The starting design was a 77-residue helical minibinder against a copper amine oxidase N-terminal domain-containing protein from Paenibacillus uliginis. All structures and binding effects described here were predicted by computation, not measured.

Target sequence: MWGWGGNKRFALGVPRNSIDGIVYTPQRMQTPINVTINGELLTSSFPSIMSNSQITIPLKDTAKALRAELVITPSSSDTAKTLYTIKHNQTSASFRINQLQGEVNGKKVTLSSPPYITPGAIMIPVSLLKQMGLEVTWNSKLSELSISSK

Starting binder: QSKSEIYKNFLMNELKAFFEAALNEPDAENYMEQSYEFIMDQIDYVTKDEKLRKKLRKMVKKEFKKYLKEIRRMKSQ

Modelled complex:
């Protein structure tokens, strides 16, 4: 069981990035949002989050909904250097945890916020999907994020 | 180093980092259990070799049980 009230980790409501030994500064209020991908509600054990006008979404479930491939390429000496790659159609994007620099099809891009790990999920900024060429639309009245692969 | 050793070290380092983080949590056991399931899921994205996946799952499970026992010992004080 997961979610607010059913999953104790989520009920604590605060992302943790202590995997690399760095503790986040005090967390700001986080607002769960609804996400649709190609017209279907994103189902995930981990909510997509709005915080400080930044949207992060759960990598694994997002990739599944897009029918994208996810690859993890470990580093031999340093977890922080592990490369995460998402491949959708002919576009390949890669990033590292806690790094603002990513790549899309070999070109450097700057992410709107660093990807992070919380127990149970890798959270990525929605800006990465926009940089991959997906259409991303926010409806503030409904607190809904729409992602379309076209 | 072999790919097998690289993947083992990656997963063990993550498990250790999650263990250390769990000690600062009010519900350390739940935190560690969620971290374990996360790491187990990652194995499928690290390698497609099913024999290696099975070996890695056994290693992660064994080490997880040691960390869970240690959490219980520390929190019973």
């Amino acid at each position: 069981m997961w979610g607010w009230g059913g999953n104790k980790r989520f009920a604590l409501g605060v992302p943790r990035n202590s995997i690399d030994g760095i503790v986040y500064t005090p967390q700001r209020m986080q607002t769960p949002i609804n996400v649709t991908i190609n017209g279907e509600l994103l189902t995930s054990s981990f909510p997509s989050i709005m915080s400080n006008s930044q949207i992060t979404i759960p990598l694994k479930d997002t990739a599944k909904a897009l029918r994208a491939e996810l690859v993890i390429t470990p580093s031999s000496s340093d977890t922080a250097k592990t490369l995460y790659t998402i491949k959708h159609n002919q576009t390949s994007a890669s990033f590292r945890i806690n790094q603002l620099q990513g790549e899309v099809n070999g070109k450097k891009v700057t992410l709107s916020s660093p990807p992070y790990i919380t127990p149970g999920a890798i959270m990525i900024p929605v800006s990465l999907l926009k940089q991959m060429g997906l259409e991303v639309t926010w409806n503030s009245k409904l607190s809904e994020l729409s992602i379309s692969s076209k | 180093q072999s790919k097998s050793e690289i993947y083992k070290n990656f997963l063990m380092n993550e498990l250790k980092a999650f263990f250390e983080a769990a000690l600062n949590e009010p519900d350390a056991e739940n935190y560690m259990e969620q971290s374990y399931e996360f790491i187990m899921d990652q194995i499928d994205y690290v390698t497609k070799d099913e024999k290696l996946r099975k070996k890695l799952r056994k290693m992660v499970k064994k080490e997880f049980k040691k960390y869970l026992k240690e959490i219980r010992r520390m929190k019973s004080q």

The binder's first two helices lay across the target's strands and loops. On helix 1, Ile6, Tyr7 and Phe10 gathered around target Pro74, while Phe18 reached toward Ile117 and Pro119. On helix 2, Phe38 covered target Ile117 and Gly120 to Ile122, Asp41 paired with Lys60, and Gln42, Tyr45 and Val46 met Ile72. This design was the current lead as the steps began.

## Step 1: E14K, E25K and Y45H

Binder Glu14 only grazed the target, and Glu25 formed a salt bridge with target Arg16. Tyr45 lay against target Lys60, Leu70 and Ile72, sharing a backbone hydrogen bond with the last. With these substitutions, the modelled interaction got much weaker, and no reliable pose emerged. Lysine facing Arg16 could be repelled, and histidine offers less hydrophobic surface than tyrosine, but neither effect was isolated.

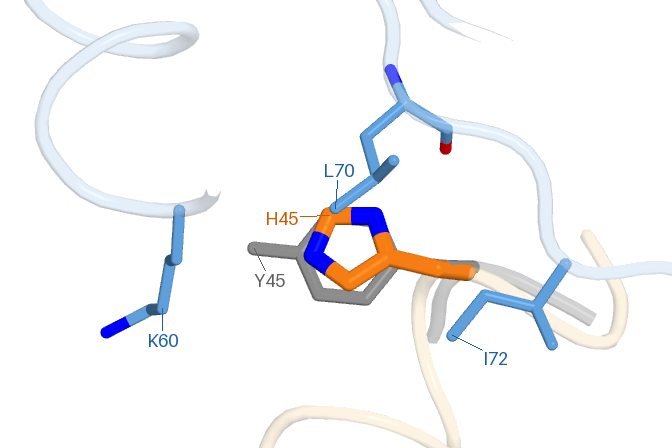
Y45H beside target Lys60, Leu70 and Ile72, with the old side chain in gray, the new one in orange and target residues in blue. These views use one predicted model apiece and draw its polar contacts as dashes; some don't hold up in repeat predictions, and the text doesn't count them.

## Step 2: D27Q and V46N

Binder Asp27 sat in a loop without lasting target contact, whereas Val46 rested on target Ile72 and Pro74. The pair was predicted to diminish binding sharply, leaving the binder's placement uncertain. V46N is the likelier cause, since it would put a polar amide against nonpolar side chains.

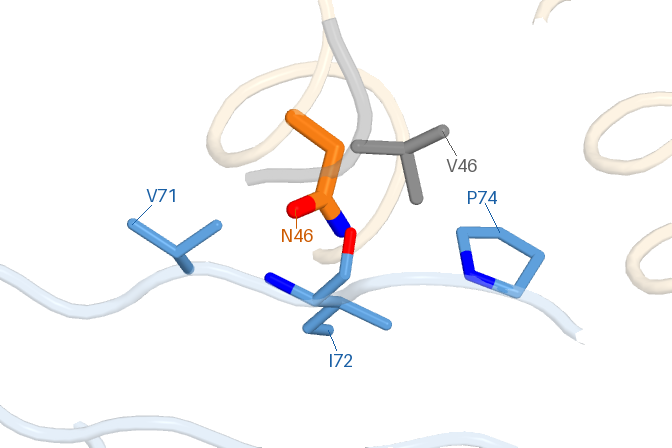
V46N laid onto the earlier pose, near target Val71, Ile72 and Pro74.

## Step 3: F18Y, A21F and D41L

Binder Phe18 contacted target Ile19, Ile117 and Pro119, Ala21 brushed Ser18, and Asp41 made the salt bridge to Lys60. This variant was expected to be a far weaker binder and had no dependable pose. Leucine cannot pair with a lysine's charge, and the other substitutions added bulk to helix 1, so several causes were plausible.

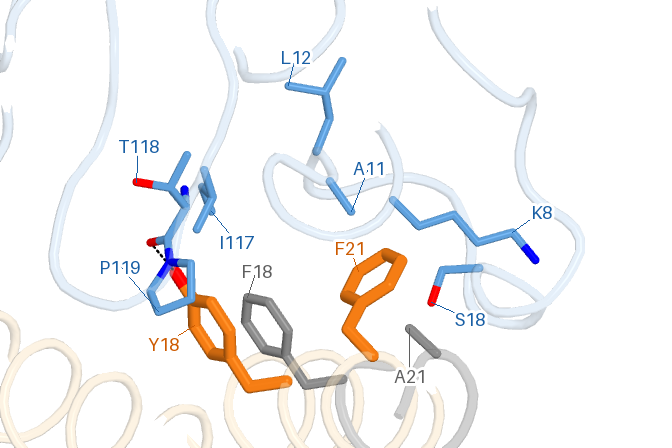
F18Y and A21F among target residues including Leu12, Ser18, Ile117 and Pro119.

## Step 4: Y7F, F18T and F38Y

Binder Tyr7 leaned on target Pro74, while Phe18 and Phe38 both touched the patch around Ile117. The substitutions were predicted to destabilize the complex severely. Phe7 kept its Pro74 contact, but Thr18 no longer engaged the target, and Tyr38 retained Gly120, Ala121 and Ile122 without Ile117. Lost packing or a poorly accommodated hydroxyl at position 38 may have contributed.

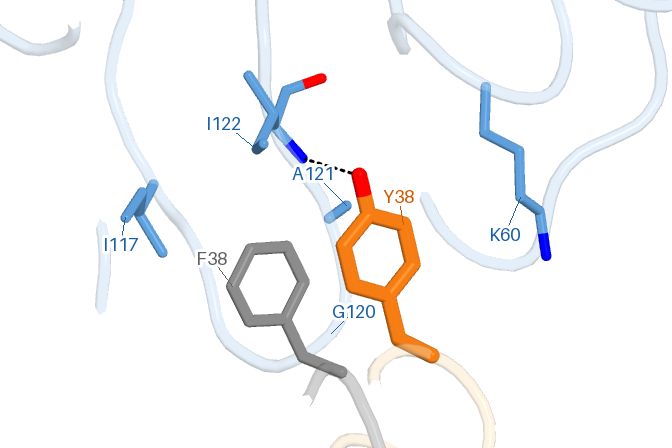
F38Y with target Lys60, Ile117, Gly120, Ala121 and Ile122.

## Step 5: F18H and F38V

Both binder phenylalanines touched target Ile117, with Phe18 also on Ile19 and Pro119, and Phe38 on Gly120 to Ile122. The resulting design was predicted to bind far more weakly, and its position could not be established. Histidine is more polar than phenylalanine, and valine is shorter and less suited to a helix; either might have mattered.

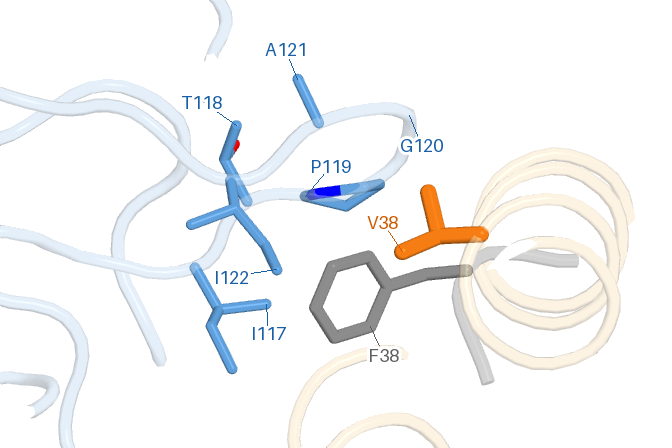
F38V beside target Ile117 through Ile122.

## Step 6: I6F

Near the start of helix 1, binder Ile6 nestled against target Pro74 and Ser76. This substitution alone made the modelled interaction much weaker, with no trustworthy pose. Because both residues are hydrophobic, shape was the probable issue: a rigid ring may not fit against this loop.

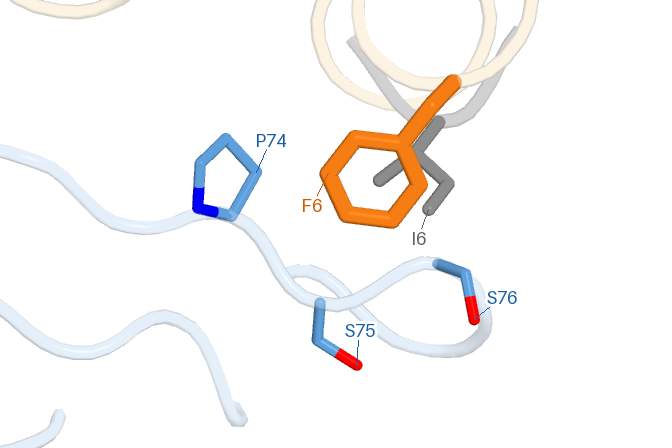
I6F next to target Pro74, Ser75 and Ser76.

## Step 7: N30W, Y31I and V46A

Binder Asn30 skimmed target Lys8 and Arg9, Tyr31 lay on Pro119, and Val46 met Ile72 and Pro74. A large loss of binding was predicted, and no convincing arrangement was found. The smaller residues at 31 and 46 could have thinned the packing at both ends of helix 2, though the bulky tryptophan was also a suspect.

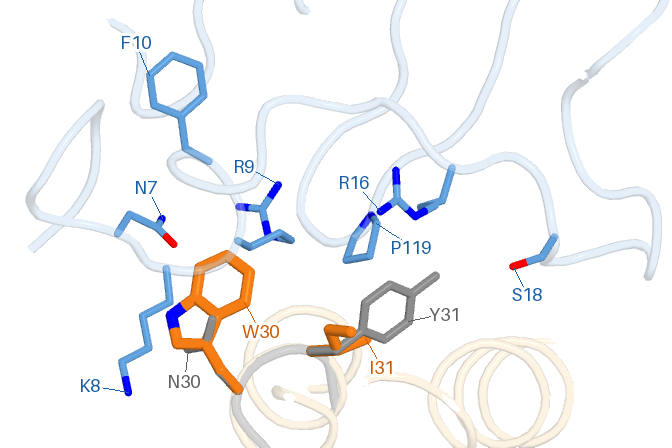
Y31I and N30W laid onto the earlier pose, near target residues including Lys8, Arg9 and Pro119.

## Step 8: F18W

Binder Phe18, which touched target Ile19, Ile117 and Pro119, was changed on its own. The variant was expected to be a weaker binder. In a shifted pose, Trp18 kept Ile117 and Pro119, left Ile19, and reached Leu12 and Thr118. The larger ring found new neighbours, but perhaps only by pushing the binder into a poorer fit.

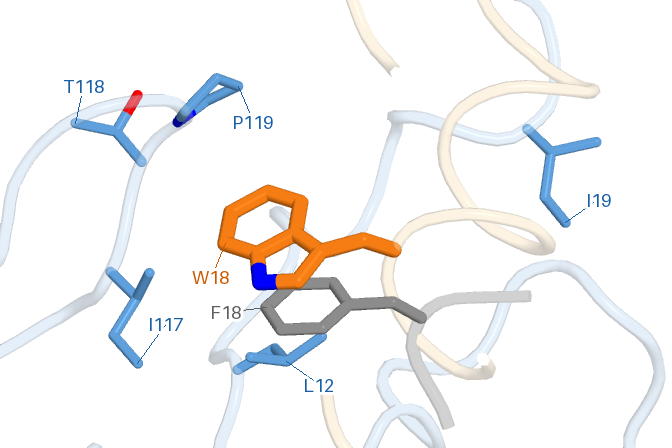
F18W with target Leu12, Ile19, Ile117, Thr118 and Pro119.

## Step 9: F38L

Binder Phe38 spanned target Ile117, Gly120, Ala121 and Ile122. Leucine here was predicted to boost binding, and the variant became the current lead. Leu38 itself touched only Gly120 and Ala121, but the binder moved: its Gln34 gained a backbone hydrogen bond with target Gly120, and its Tyr45 reached Val71. A smaller, still hydrophobic side chain probably let helix 2 settle better.

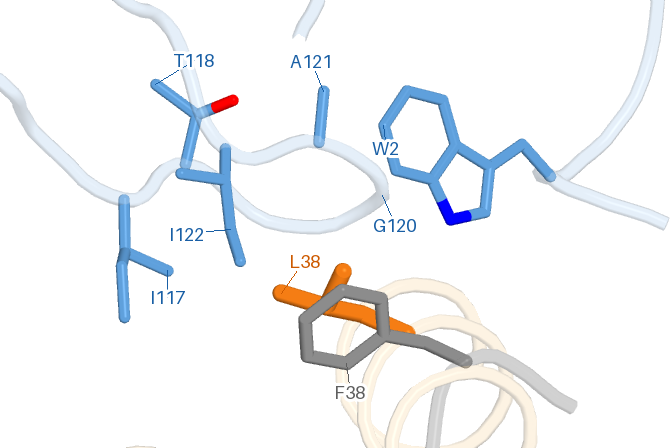
F38L near target residues including Ile117, Gly120, Ala121 and Ile122.

## Step 10: E14Q, F18A and P26R

In the current lead, binder Glu14 lightly touched target Tyr84 and Ile117, Phe18 rested on Ile117 and Pro119, and Pro26 had no stable contact. The modelled interaction got stronger, so all three substitutions were carried forward.

Gln14 remained marginal, and neither Ala18 nor Arg26 held on to the target. However, the pose shifted, bringing binder Leu38 onto target Ile122 and letting Gln42 hydrogen-bond to Tyr84. Removing the ring may have allowed this, but the credit cannot be divided. Threonine at 18 had accompanied a large predicted loss in step 4, so small size alone was no guarantee.

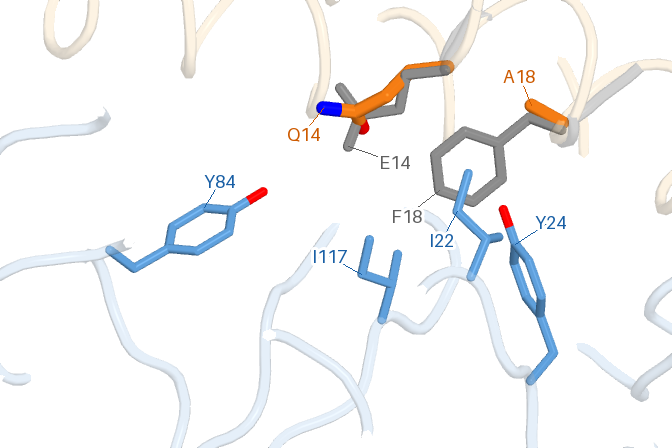
F18A and E14Q, with the old binder laid onto the new pose, near target Ile22, Tyr24, Tyr84 and Ile117.

## Step 11: Q1A, Y7F and Q34L

Binder Gln1 grazed target Ser76, Tyr7 contacted Pro74, and Gln34 lay on Pro119 with a backbone hydrogen bond to Gly120. Predicted binding was essentially unchanged, and the substitutions were not kept. The pose moved and Ala1 lost touch, but Phe7 preserved its contact, while Leu34 preserved those of glutamine and added target Phe46. The Tyr7 hydroxyl therefore seemed dispensable.

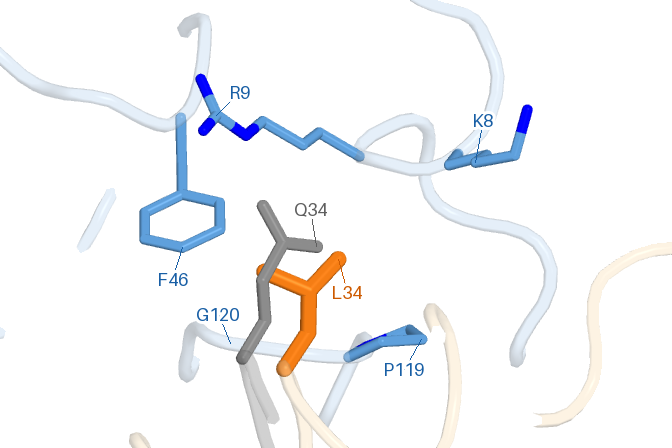
Q34L with target Lys8, Arg9, Phe46, Pro119 and Gly120.

## Step 12: K54R

Binder Lys54, on helix 3, had no persistent contact with the target. The modelled interaction stayed about the same, as did the current lead. Arg54 made no contact either, as might be expected for a charge-preserving swap away from the interface.

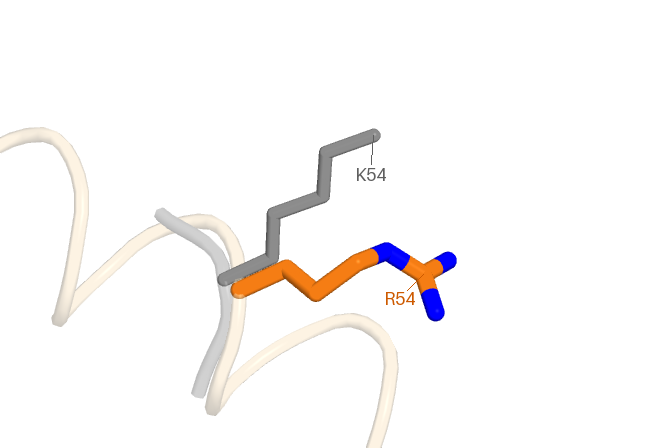
K54R, with no target residue close enough to be drawn.

## Step 13: V46W

Binder Val46 still sat on target Ile72 and Pro74. Tryptophan was predicted to destabilize the complex greatly, and no credible pose remained. Its double ring was probably too large for the space beside those residues.

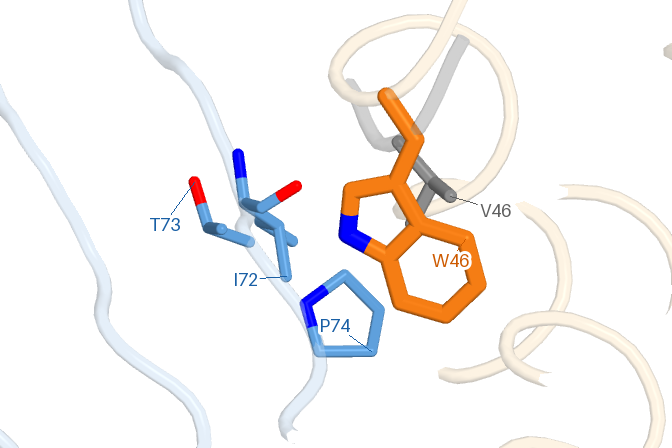
V46W laid onto the earlier pose, beside target Ile72, Thr73 and Pro74.

## Step 14: Q14V, A21F and Q34I

Binder Gln14 brushed target Tyr84 and Ile117, Ala21 had no regular partner, and Gln34 engaged Pro119 and Gly120. The variant was predicted to bind much more weakly. In the altered pose, Val14 touched target Ile22, Phe21 found no partner, and Ile34 met Phe46 but lost Pro119 and Gly120. The binder's Leu38 also left Ile122, and Gln42 lost its bond to Tyr84. Valine and isoleucine branch close to the backbone and may have sat awkwardly in these helices, although no substitution was tested alone.

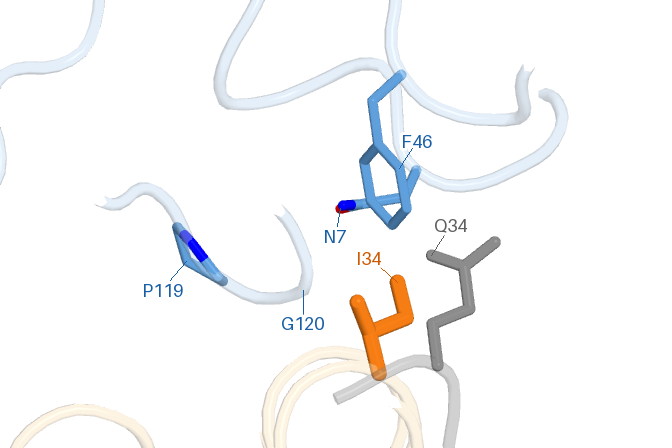
Q34I with target Asn7, Phe46, Pro119 and Gly120.

## Step 15: N13D and S35A

Binder Asn13 touched and hydrogen-bonded to target Thr79, while Ser35 only skirted Pro119 and Gly120. Together the substitutions were predicted to stabilize the complex, making this the current lead.

Asp13 kept the Thr79 interactions. As the pose shifted, Ala35 settled against target Tyr24 and Pro119, forming a backbone hydrogen bond with the proline. Binder Gln14 and Ala18 also reached Tyr24, the former with a hydrogen bond, while Phe10 left Thr79 and Gln34 lost its Gly120 bond. A small, nonpolar, helix-favoring residue plausibly suited this close approach, though Asp13 may have contributed too.

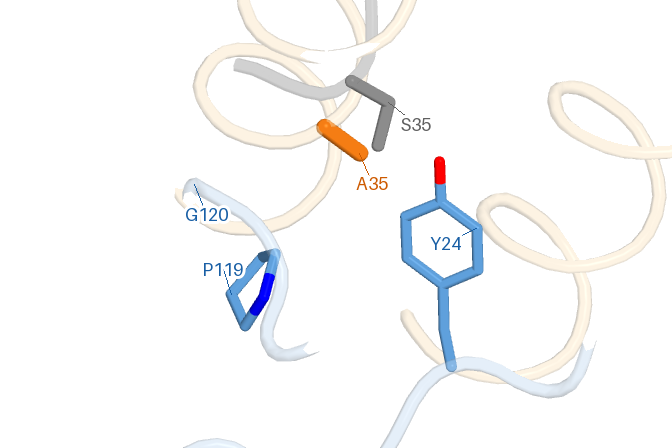
S35A with target Tyr24, Pro119 and Gly120.

## Step 16: A17S

Binder Ala17 rested against target Ile22. With serine, the design was expected to bind about as well as the current lead and was set aside. The pose changed, and Ser17 touched target Ala11 and hydrogen-bonded to its backbone. Binder Gln14 bonded to Tyr84 instead of Tyr24, and both it and Ala18 stopped packing against Tyr24. The gains and losses apparently cancelled.

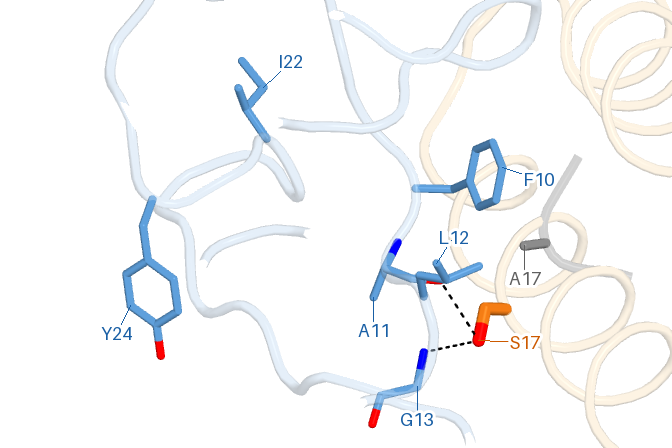
A17S near target residues including Ala11, Ile22 and Tyr24.

## Step 17: V46L

Binder Val46, in contact with target Ile72 and Pro74, was lengthened to leucine. No appreciable change in binding was predicted, and valine was retained. Leu46 had the same partners, and binder Gln14 gained a hydrogen bond to target Tyr84 without evident benefit. The site seemed to accept a modestly larger aliphatic side chain.

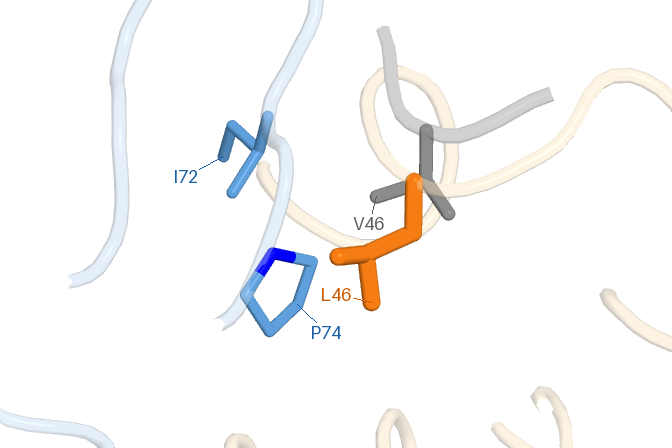
V46L against target Ile72 and Pro74.

## The resulting design

The best design came from step 15 and carried N13D, E14Q, F18A, P26R, S35A and F38L. It was predicted to bind far more tightly than the starting design, with a confidently modelled interface.

Final binder: QSKSEIYKNFLMDQLKAAFEAALNERDAENYMEQAYELIMDQIDYVTKDEKLRKKLRKMVKKEFKKYLKEIRRMKSQ

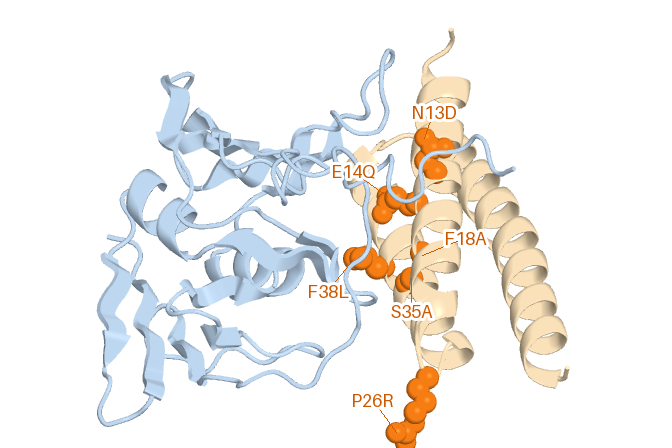
The whole final complex, with the target in pale blue, the binder in pale orange and the side chains that differ from the start as orange spheres.

## What the target wants

The predictions favored well-fitted hydrophobic packing around target Ile72 and Pro74, supplied by binder Ile6, Tyr7, Phe10, Tyr45 and Val46. Position 46 suited valine or leucine, and position 7 appeared to accept either tyrosine or phenylalanine. Phenylalanine at 6 and tryptophan at 46 were strongly disfavored, as were combinations placing asparagine or alanine at 46.

Around target Tyr24 and Pro119 to Ile122, the predictions favored more compact side chains: leucine at binder position 38 and, alongside other substitutions, alanine at 18 and 35. Binder Ala21 and Tyr31 also contacted Tyr24. Tryptophan at 18 diminished predicted binding, and both variants with phenylalanine at 21 fared much worse.

The favored design also paired binder Asp13 with target Thr79, Gln14 with Tyr24, Asp41 with Lys60 and Gln42 with Tyr84, and had backbone hydrogen bonds from Ala35 to Pro119 and from Tyr45 to Ile72. These polar contacts look worth preserving, though none was tested in isolation. Overall, the predictions favored letting both helices sit close to the target and avoiding extra bulk where they meet it.